# Mutating a minibinder against a deazaflavin-dependent oxidoreductase

The target is a deazaflavin-dependent oxidoreductase of the nitroreductase family, from Mycobacteriales, and the sequence used may be one domain of it. The site spans helices and neighboring loops, where nonpolar side chains lie among several arginines.

Target sequence: MGTGDLPAPVERARNPFIHSPRGGRTLSALQAPLFRLRTPANFGILTTTGRKSGKPRSRCVRAVLDGDRAYLVMLGPIMTGLPKEQSIAAWLRNIRADPKVRLKIPGGTRTGVAREITDPVEAAHARQIYTTAVKPFDYAEYRFHVAGRPTRAKIQRLHQHWFDNGIPVVIDLTPV

Starting binder, 75 residues: MKIKDLAKMNASELIALIDELLSSPGLTEDQKTVLEILKAAAEKVKKDKGDDNPTLEIAKDAVEFIMKEKEERAQ

Here is the predicted structure of the unmutated complex.
Amino acid sequence: MGTGDLPAPVERARNPFIHSPRGGRTLSALQAPLFRLRTPANFGILTTTGRKSGKPRSRCVRAVLDGDRAYLVMLGPIMTGLPKEQSIAAWLRNIRADPKVRLKIPGGTRTGVAREITDPVEAAHARQIYTTAVKPFDYAEYRFHVAGRPTRAKIQRLHQHWFDNGIPVVIDLTPV
Amino acid sequence: MKIKDLAKMNASELIALIDELLSSPGLTEDQKTVLEILKAAAEKVKKDKGDDNPTLEIAKDAVEFIMKEKEERAQ
Repeated sequence: MGTGDLPAPVERARNPFIHSPRGGRTLSALQAPLFRLRTPANFGILTTTGRKSGKPRSRCVRAVLDGDRAYLVMLGPIMTGLPKEQSIAAWLRNIRADPKVRLKIPGGTRTGVAREITDPVEAAHARQIYTTAVKPFDYAEYRFHVAGRPTRAKIQRLHQHWFDNGIPVVIDLTPV
Repeated sequence: MKIKDLAKMNASELIALIDELLSSPGLTEDQKTVLEILKAAAEKVKKDKGDDNPTLEIAKDAVEFIMKEKEERAQ
């Protein structure tokens, strides 16, 4: 009965940045066939080691590249409205137990080590990269979460909100 | 002009537009990838529901953006 590796639908009234739960189902339906072959810019498939099972666990994520680093945000607090440590997504719990990950992105699958960003200078840089990058699929992603037509400014504001209220994560990708 | 027509399109019309765009020159690899994803979503809506669905609105905004980017690069 689960919805797979997408965020659970959240009622609009609890989070003004989430308008419709139907967007989550659409992304889930796209993940299996097409994201396996290619991912859009700013998006990827993150594979972590299941904390309890030891098995690989995969999900679609927004992952913005900056050289050999990828920036992500864990959205649990935004989706639930709960304090950050009461809303940790499974993929972040897995990373805390075993930080080795794989990230499928345009150009292929990379390996790396994931960590939460705690240094303020690193956080400021990550925020700039994460929020200023706007690519075509970001327009589709916007509509999963927010009512109204996307614009570059609205998309950037959404990602600023995510970064400021979620838990930022960086993957140090193994150099190619 | 074509952007206003997007709002009225059903799944079949949107799929046809995406196919026309995919056949045209001047798309980046990312634009092609996104259009293929959006086509698959619209095909699923058509097969499962046959009518309007929030998925179509999602696809229309991304298609509109790609059309604008493509037109700007052609200038």

The binder's second helix lies against the target's Leu34, Phe35, Arg38 and Phe137, and its third against Pro136, Tyr139 and Arg143. All structures and outcomes here are computed, not measured in an experiment. Each candidate mutates the binder and is compared with the best design so far.

## Candidate 1: Val34Leu

The binder's Val34, in helix 2, packs against the target's Pro136 and Phe137. With leucine there, the design ranks far lower. No reliable bound arrangement emerges, suggesting that the space suits valine but not a longer side chain.

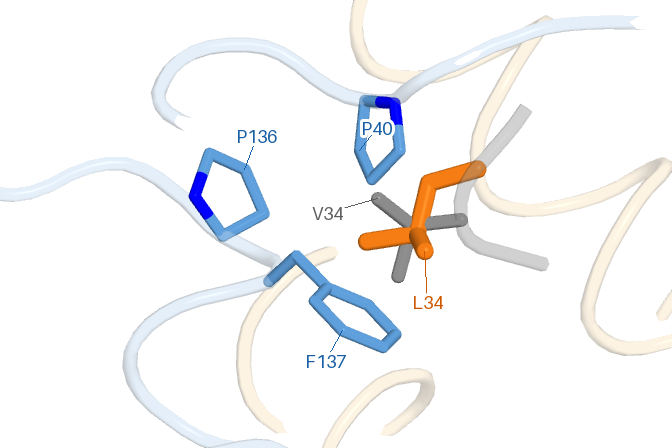
Val34Leu near the target's Pro136 and Phe137, with the old side chain gray, the new one orange and target residues blue. The close-ups each come from a single predicted structure, whose polar contacts are dashed; the text follows the consensus of the predictions, so the two can differ.

## Candidate 2: Glu57Arg

Glu57, in binder helix 3, only grazes the target's Arg143. Reversing its charge leaves predicted affinity essentially unchanged, and the mutation is not kept. The new arginine packs against Arg143, a contact perhaps offset by repulsion between like charges.

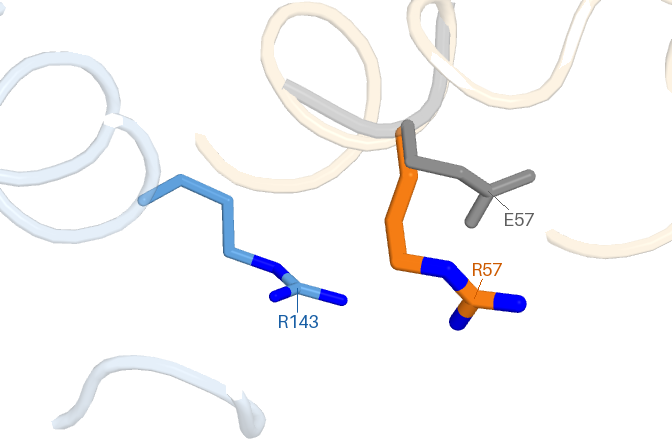
Glu57Arg beside the target's Arg143.

## Candidate 3: Asp61Ile

Asp61, in binder helix 3, packs against the target's Arg143 and Pro150 and forms a salt bridge with that arginine. Predicted affinity increases greatly, making this the best design so far.

Isoleucine keeps both packing partners without the salt bridge. Elsewhere, binder Ala41 reaches target Ala29, and binder Thr33 loses its hydrogen bond to target Arg38. A nonpolar side chain probably suits the proline ring and the arginine's hydrocarbon stem, and it costs less to remove from water than a carboxylate.

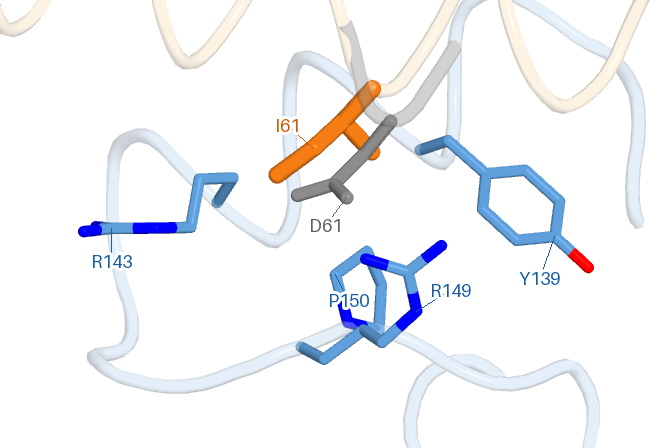
Asp61Ile among the target's Tyr139, Arg143, Arg149 and Pro150.

## Candidate 4: Ala62Thr

The binder's Ala62, in helix 3, makes only glancing contact with the target's Pro136 and Ala140. The candidate ranks about the same and is set aside. Threonine packs against Ala140 and hydrogen-bonds to its backbone, which may only repay the cost of burying a hydroxyl.

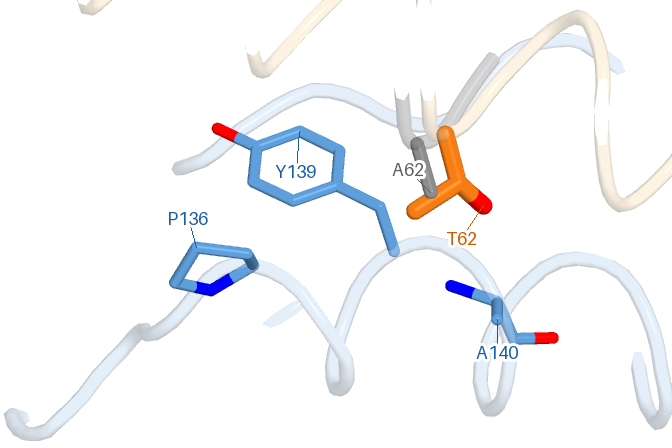
Ala62Thr with the target's Pro136, Tyr139 and Ala140.

## Candidate 5: Asp52Gly, Asn53Ser and Glu57Gly

The binder's loop residue Asp52 hydrogen-bonds to target Thr26, including its backbone. In helix 3, Asn53 brushes target Arg22, and Glu57 now forms a salt bridge with target Arg143.

This combination ranks far lower, and its placement on the target is uncertain. Losing polar contacts could be responsible, as could the flexibility that glycines bring to a loop and helix.

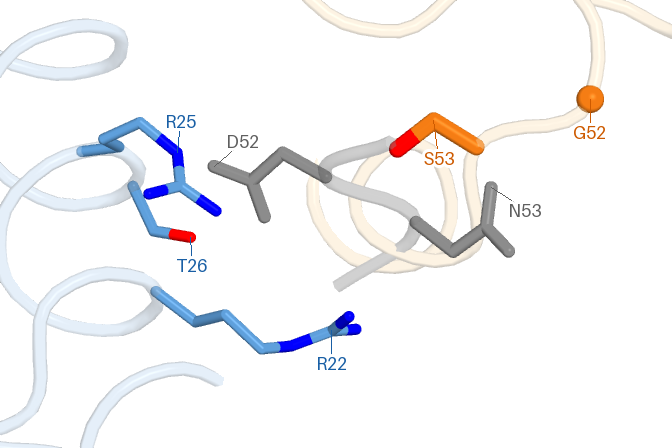
Asp52Gly and Asn53Ser, laid onto the earlier design's pose, near the target's Arg22, Arg25 and Thr26.

## Candidate 6: Phe65Leu

In binder helix 3, Phe65 rests on the target's Pro136 and Tyr139. Predicted affinity decreases sharply with leucine. No dependable complex is modelled, and the earlier contacts do not explain so large a drop.

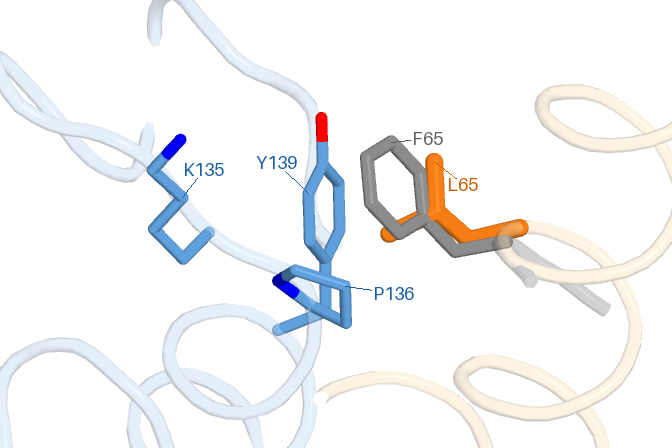
Phe65Leu beside the target's Lys135, Pro136 and Tyr139.

## Candidate 7: Ile37Leu

The binder's Ile37, in helix 2, sits in a nonpolar patch formed by the target's Leu34, Phe35 and Pro40. Its isomer ranks lower and is dropped. Leucine touches the same residues, so the difference may lie in how closely each branching pattern fits.

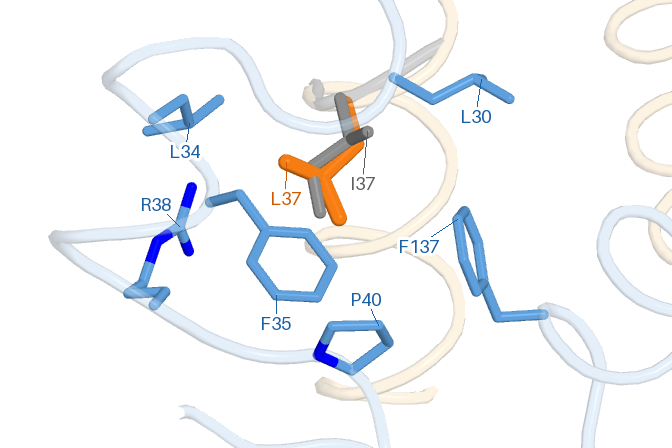
Ile37Leu against the target's Leu34, Phe35, Pro40 and Phe137.

## Candidate 8: Leu17Ala, Pro54Glu and Ala62Thr

Leu17, in binder helix 1, has no consistent target contact. In helix 3, Pro54 packs against the target's Phe17 and Arg22, while Ala62 skims its Pro136 and Ala140. Predicted affinity increases, and all three mutations carry forward.

Binder Ala17 makes no lasting contact either. Glu54 lies against the target's Gly23 and Gly24 and forms a salt bridge with its Arg143, and Thr62 hydrogen-bonds to the target's Ala140 backbone. Nearby contacts rearrange, with binder Lys44 moving from target Ala29 to Thr26 and binder Ala40 meeting target Leu34. Ala62Thr was neutral alone, which hints that the other mutations matter, though neither is isolated.

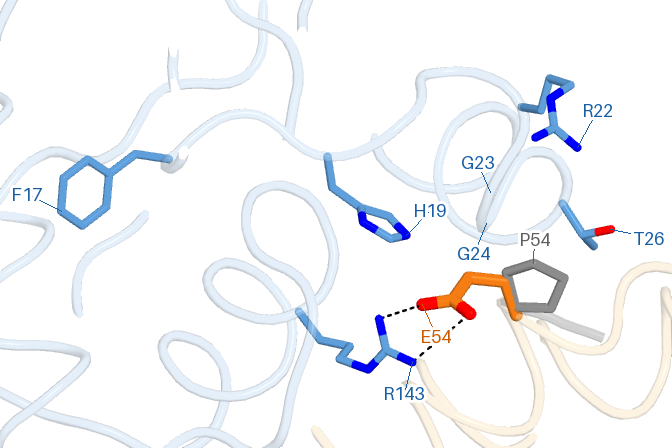
Pro54Glu near the target's Phe17, Arg22, Gly23, Gly24 and Arg143.

## Candidate 9: Lys32Arg, Val34Ile and Thr55Asp

In binder helix 2, Lys32 grazes target Arg38, and Val34 packs against target Pro136 and Phe137. Thr55, in helix 3, rests on target Thr26 and hydrogen-bonds to the backbone of target Leu27.

The result ranks far lower, with no trustworthy bound structure. A second failure with a larger residue at binder position 34 fits the idea of a tight space, but the charge added at 55 could also be to blame.

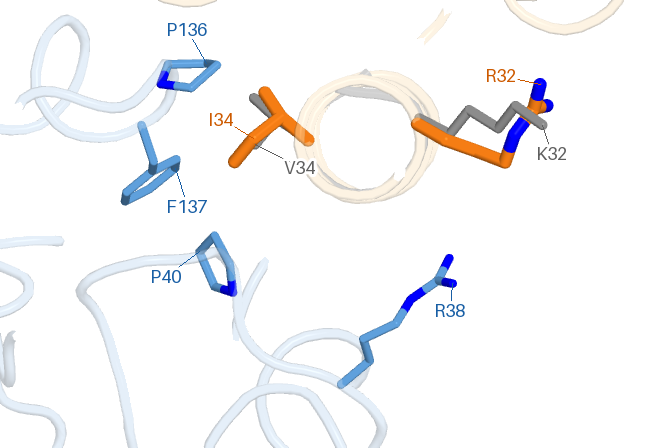
Val34Ile and Lys32Arg with the target's Arg38, Pro40, Pro136 and Phe137.

## Candidate 10: Gln31Asp, Ala59Ile and Phe65Val

Gln31, in binder helix 2, lightly touches target Pro136. In helix 3, Ala59 has no regular target partner, and Phe65 now packs against target Tyr139. Together the mutations rank higher, giving a new best design so far.

Each new residue has much the same contacts as the old one. Binder Glu36 gains packing against target Arg38, while binder Thr33 and Thr62 lose their hydrogen bonds to the target. These changes do not clearly account for the gain. Position 65 evidently need not be aromatic in this background, despite the earlier leucine result.

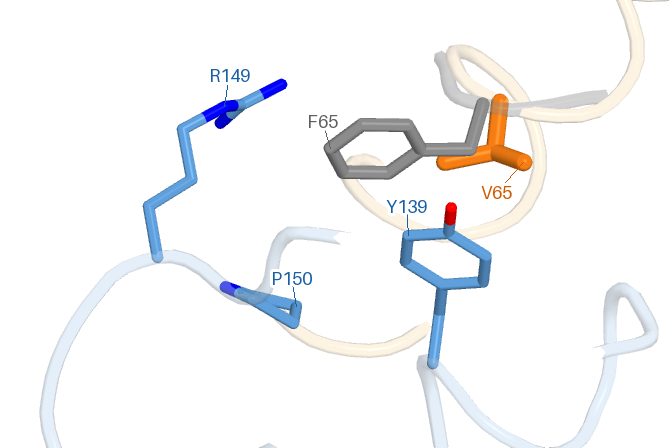
Phe65Val near the target's Tyr139, Arg149 and Pro150.

## Candidate 11: Ile37Lys, Ala41Arg and Glu54Phe

The binder's Ile37 packs against the target's Leu34, Phe35 and Pro40. Farther along helix 2, Ala41 skims the target's Thr26, Leu27 and Leu30, and in helix 3, Glu54 lies on its Gly23 and Gly24.

A large decrease in predicted affinity follows, and the binder cannot be placed with confidence. Burying lysine's charge in a nonpolar patch is a plausible cause, though the other two mutations also add bulk.

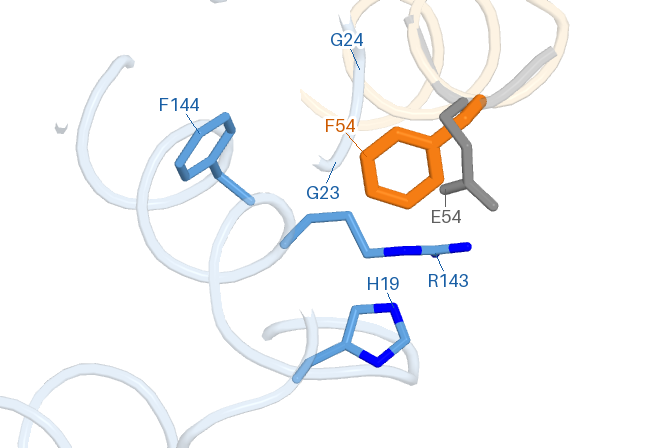
Glu54Phe, laid onto the earlier design's pose, near the target's Gly23, Gly24, Arg143 and Phe144.

## Candidate 12: Asp30Met, Asp52Asn and Glu69Asp

Asp30, in binder helix 2, packs against target Ala41 and hydrogen-bonds to its backbone. The loop's Asp52 hydrogen-bonds to the target's Arg25 and Thr26, while Glu69, in helix 3, brushes its Pro136 and Tyr139.

The candidate ranks far lower and yields no reliable complex. Carboxylates are good partners for backbone NH groups, so removing both aspartates may weaken two separate anchors.

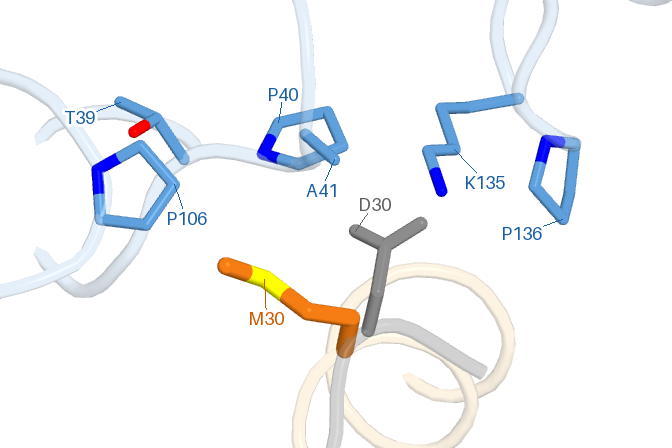
Asp30Met near the target's Thr39, Pro40, Ala41 and Pro136.

## Candidate 13: Thr33Ala, Ile58Asp and Glu64Tyr

Thr33, in binder helix 2, packs against the target's Arg38 and Pro40. In helix 3, Ile58 nestles among the target's Leu27, Ala140, Arg143 and Phe144, and Glu64 forms a salt bridge with its Arg149.

Predicted affinity decreases steeply, leaving the binding mode unresolved. An aspartate in the largely nonpolar surroundings of binder position 58 is a likely liability, but lost packing at 33 or the lost salt bridge may contribute.

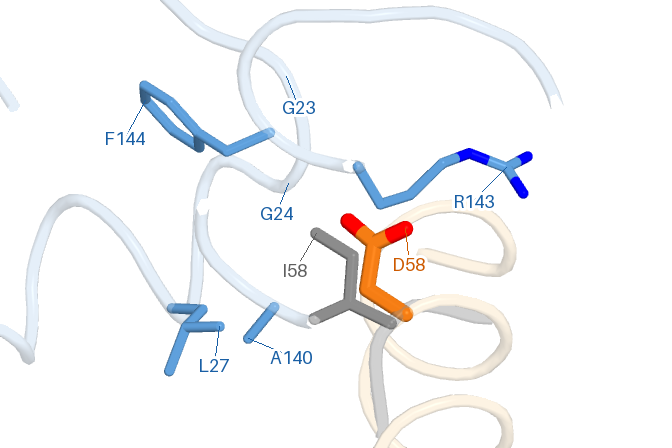
Ile58Asp, laid onto the earlier design's pose, among the target's Leu27, Ala140, Arg143 and Phe144.

## Candidate 14: Asp30Tyr, Glu36Gln and Glu64Tyr

These mutations replace three acidic binder residues. Asp30 hydrogen-bonds to the target's Ala41 backbone, Glu36 in helix 2 rests on target Arg38, and Glu64 pairs with target Arg149.

The design ranks far lower, without a convincing bound arrangement. Less negative charge may suit this arginine-rich surface poorly, and tyrosine may crowd the backbone that Asp30 meets.

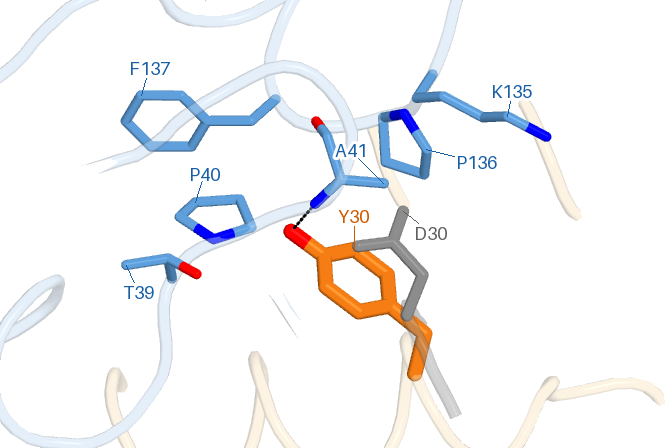
Asp30Tyr near the target's Pro40, Ala41, Pro136 and Phe137.

## Candidate 15: Glu36Val, Ile37Arg and Glu69Ala

The binder's Glu36 contacts target Arg38, Ile37 occupies the patch around target Phe35, and Glu69 grazes target Pro136 and Tyr139. Predicted affinity decreases markedly, and the model settles on no dependable placement. As with lysine, a positive charge at binder position 37 probably clashes with the nonpolar surface, although neither substitution is tested alone.

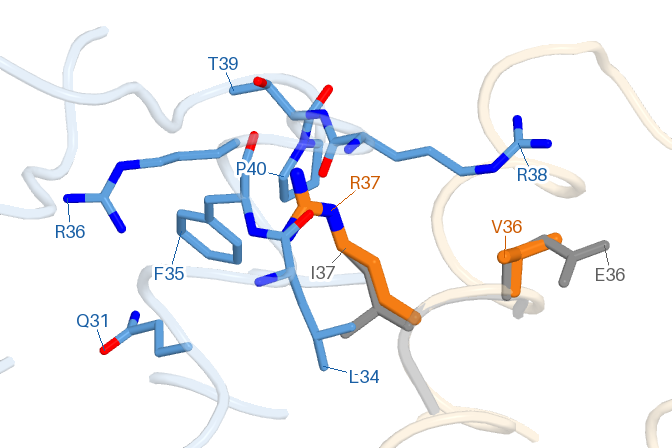
Ile37Arg and Glu36Val, laid onto the earlier design's pose, near the target's Leu34, Phe35, Arg38 and Pro40.

## Candidate 16: Thr55Leu, Val65Lys and Glu69Phe

All three positions lie in binder helix 3. Thr55 packs against target Thr26 and hydrogen-bonds to the target backbone at Gly24, Thr26 and Leu27. Val65 rests on target Tyr139, and Glu69 skims that residue and Pro136. The ranking barely moves, so these mutations are not adopted.

The binder shifts on the target. Its Leu55 packs against target Thr26 and Leu30, Lys65 keeps contact with target Tyr139, and Phe69 covers target Pro136 and Tyr139. Binder Ile37 trades target Phe35 for Pro33 and Phe137. New nonpolar packing may compensate for the lost backbone hydrogen bonds.

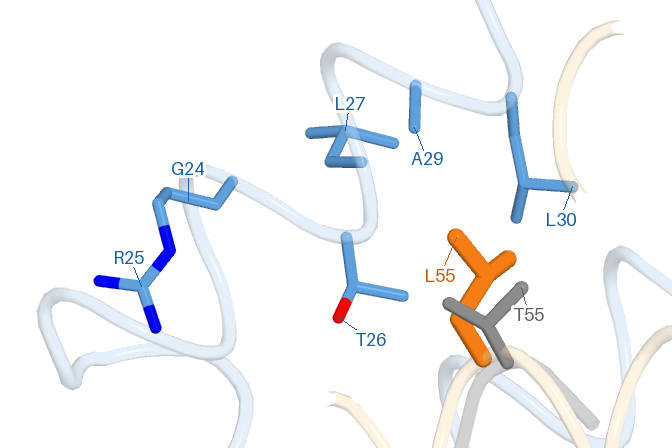
Thr55Leu near the target's Gly24, Thr26, Leu27 and Leu30.

## The final design and what the target asks for

The best design overall is candidate 10, which carries Leu17Ala, Gln31Asp, Pro54Glu, Ala59Ile, Asp61Ile, Ala62Thr and Phe65Val. It ranks far higher than the start, with a confidently predicted interface.

Final sequence: MKIKDLAKMNASELIAAIDELLSSPGLTEDDKTVLEILKAAAEKVKKDKGDDNETLEIIKITVEVIMKEKEERAQ

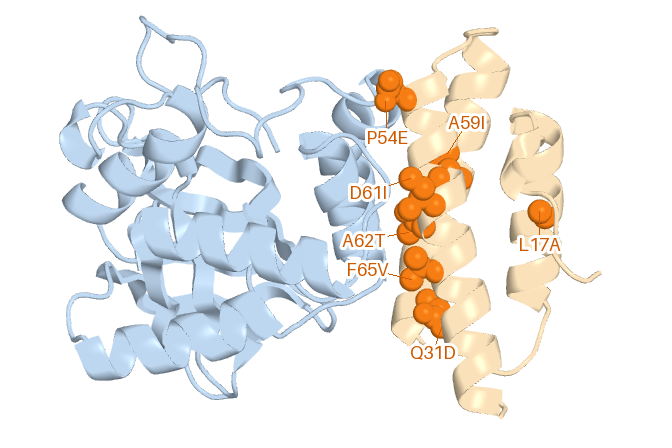
The final complex, with the target pale blue, the binder pale orange and side chains that differ from the start as orange spheres.

The predictions favor closely fitted, branched nonpolar side chains on the binder: Val34 against the target's Pro136 and Phe137, Ile37 against its Leu34, Phe35 and Pro40, and Ile61 against its Arg143 and Pro150. At 61, nonpolar packing is preferred even to a salt bridge. Binder Ile58, beside target Leu27 and Phe144, appears to belong with this group.

Around that core, the predictions favor keeping binder Asp30 and Asp52 for hydrogen bonds to the target backbone, and Glu64 opposite target Arg149, though this evidence comes only from combined mutations. Binder positions 57 and 62 look more tolerant, and what works at 55 and 65 may depend on the accompanying mutations. The changes to avoid are added bulk at binder position 34, leucine at 37 and, less certainly, charges at 37 or 58 and removal of the anchoring aspartates.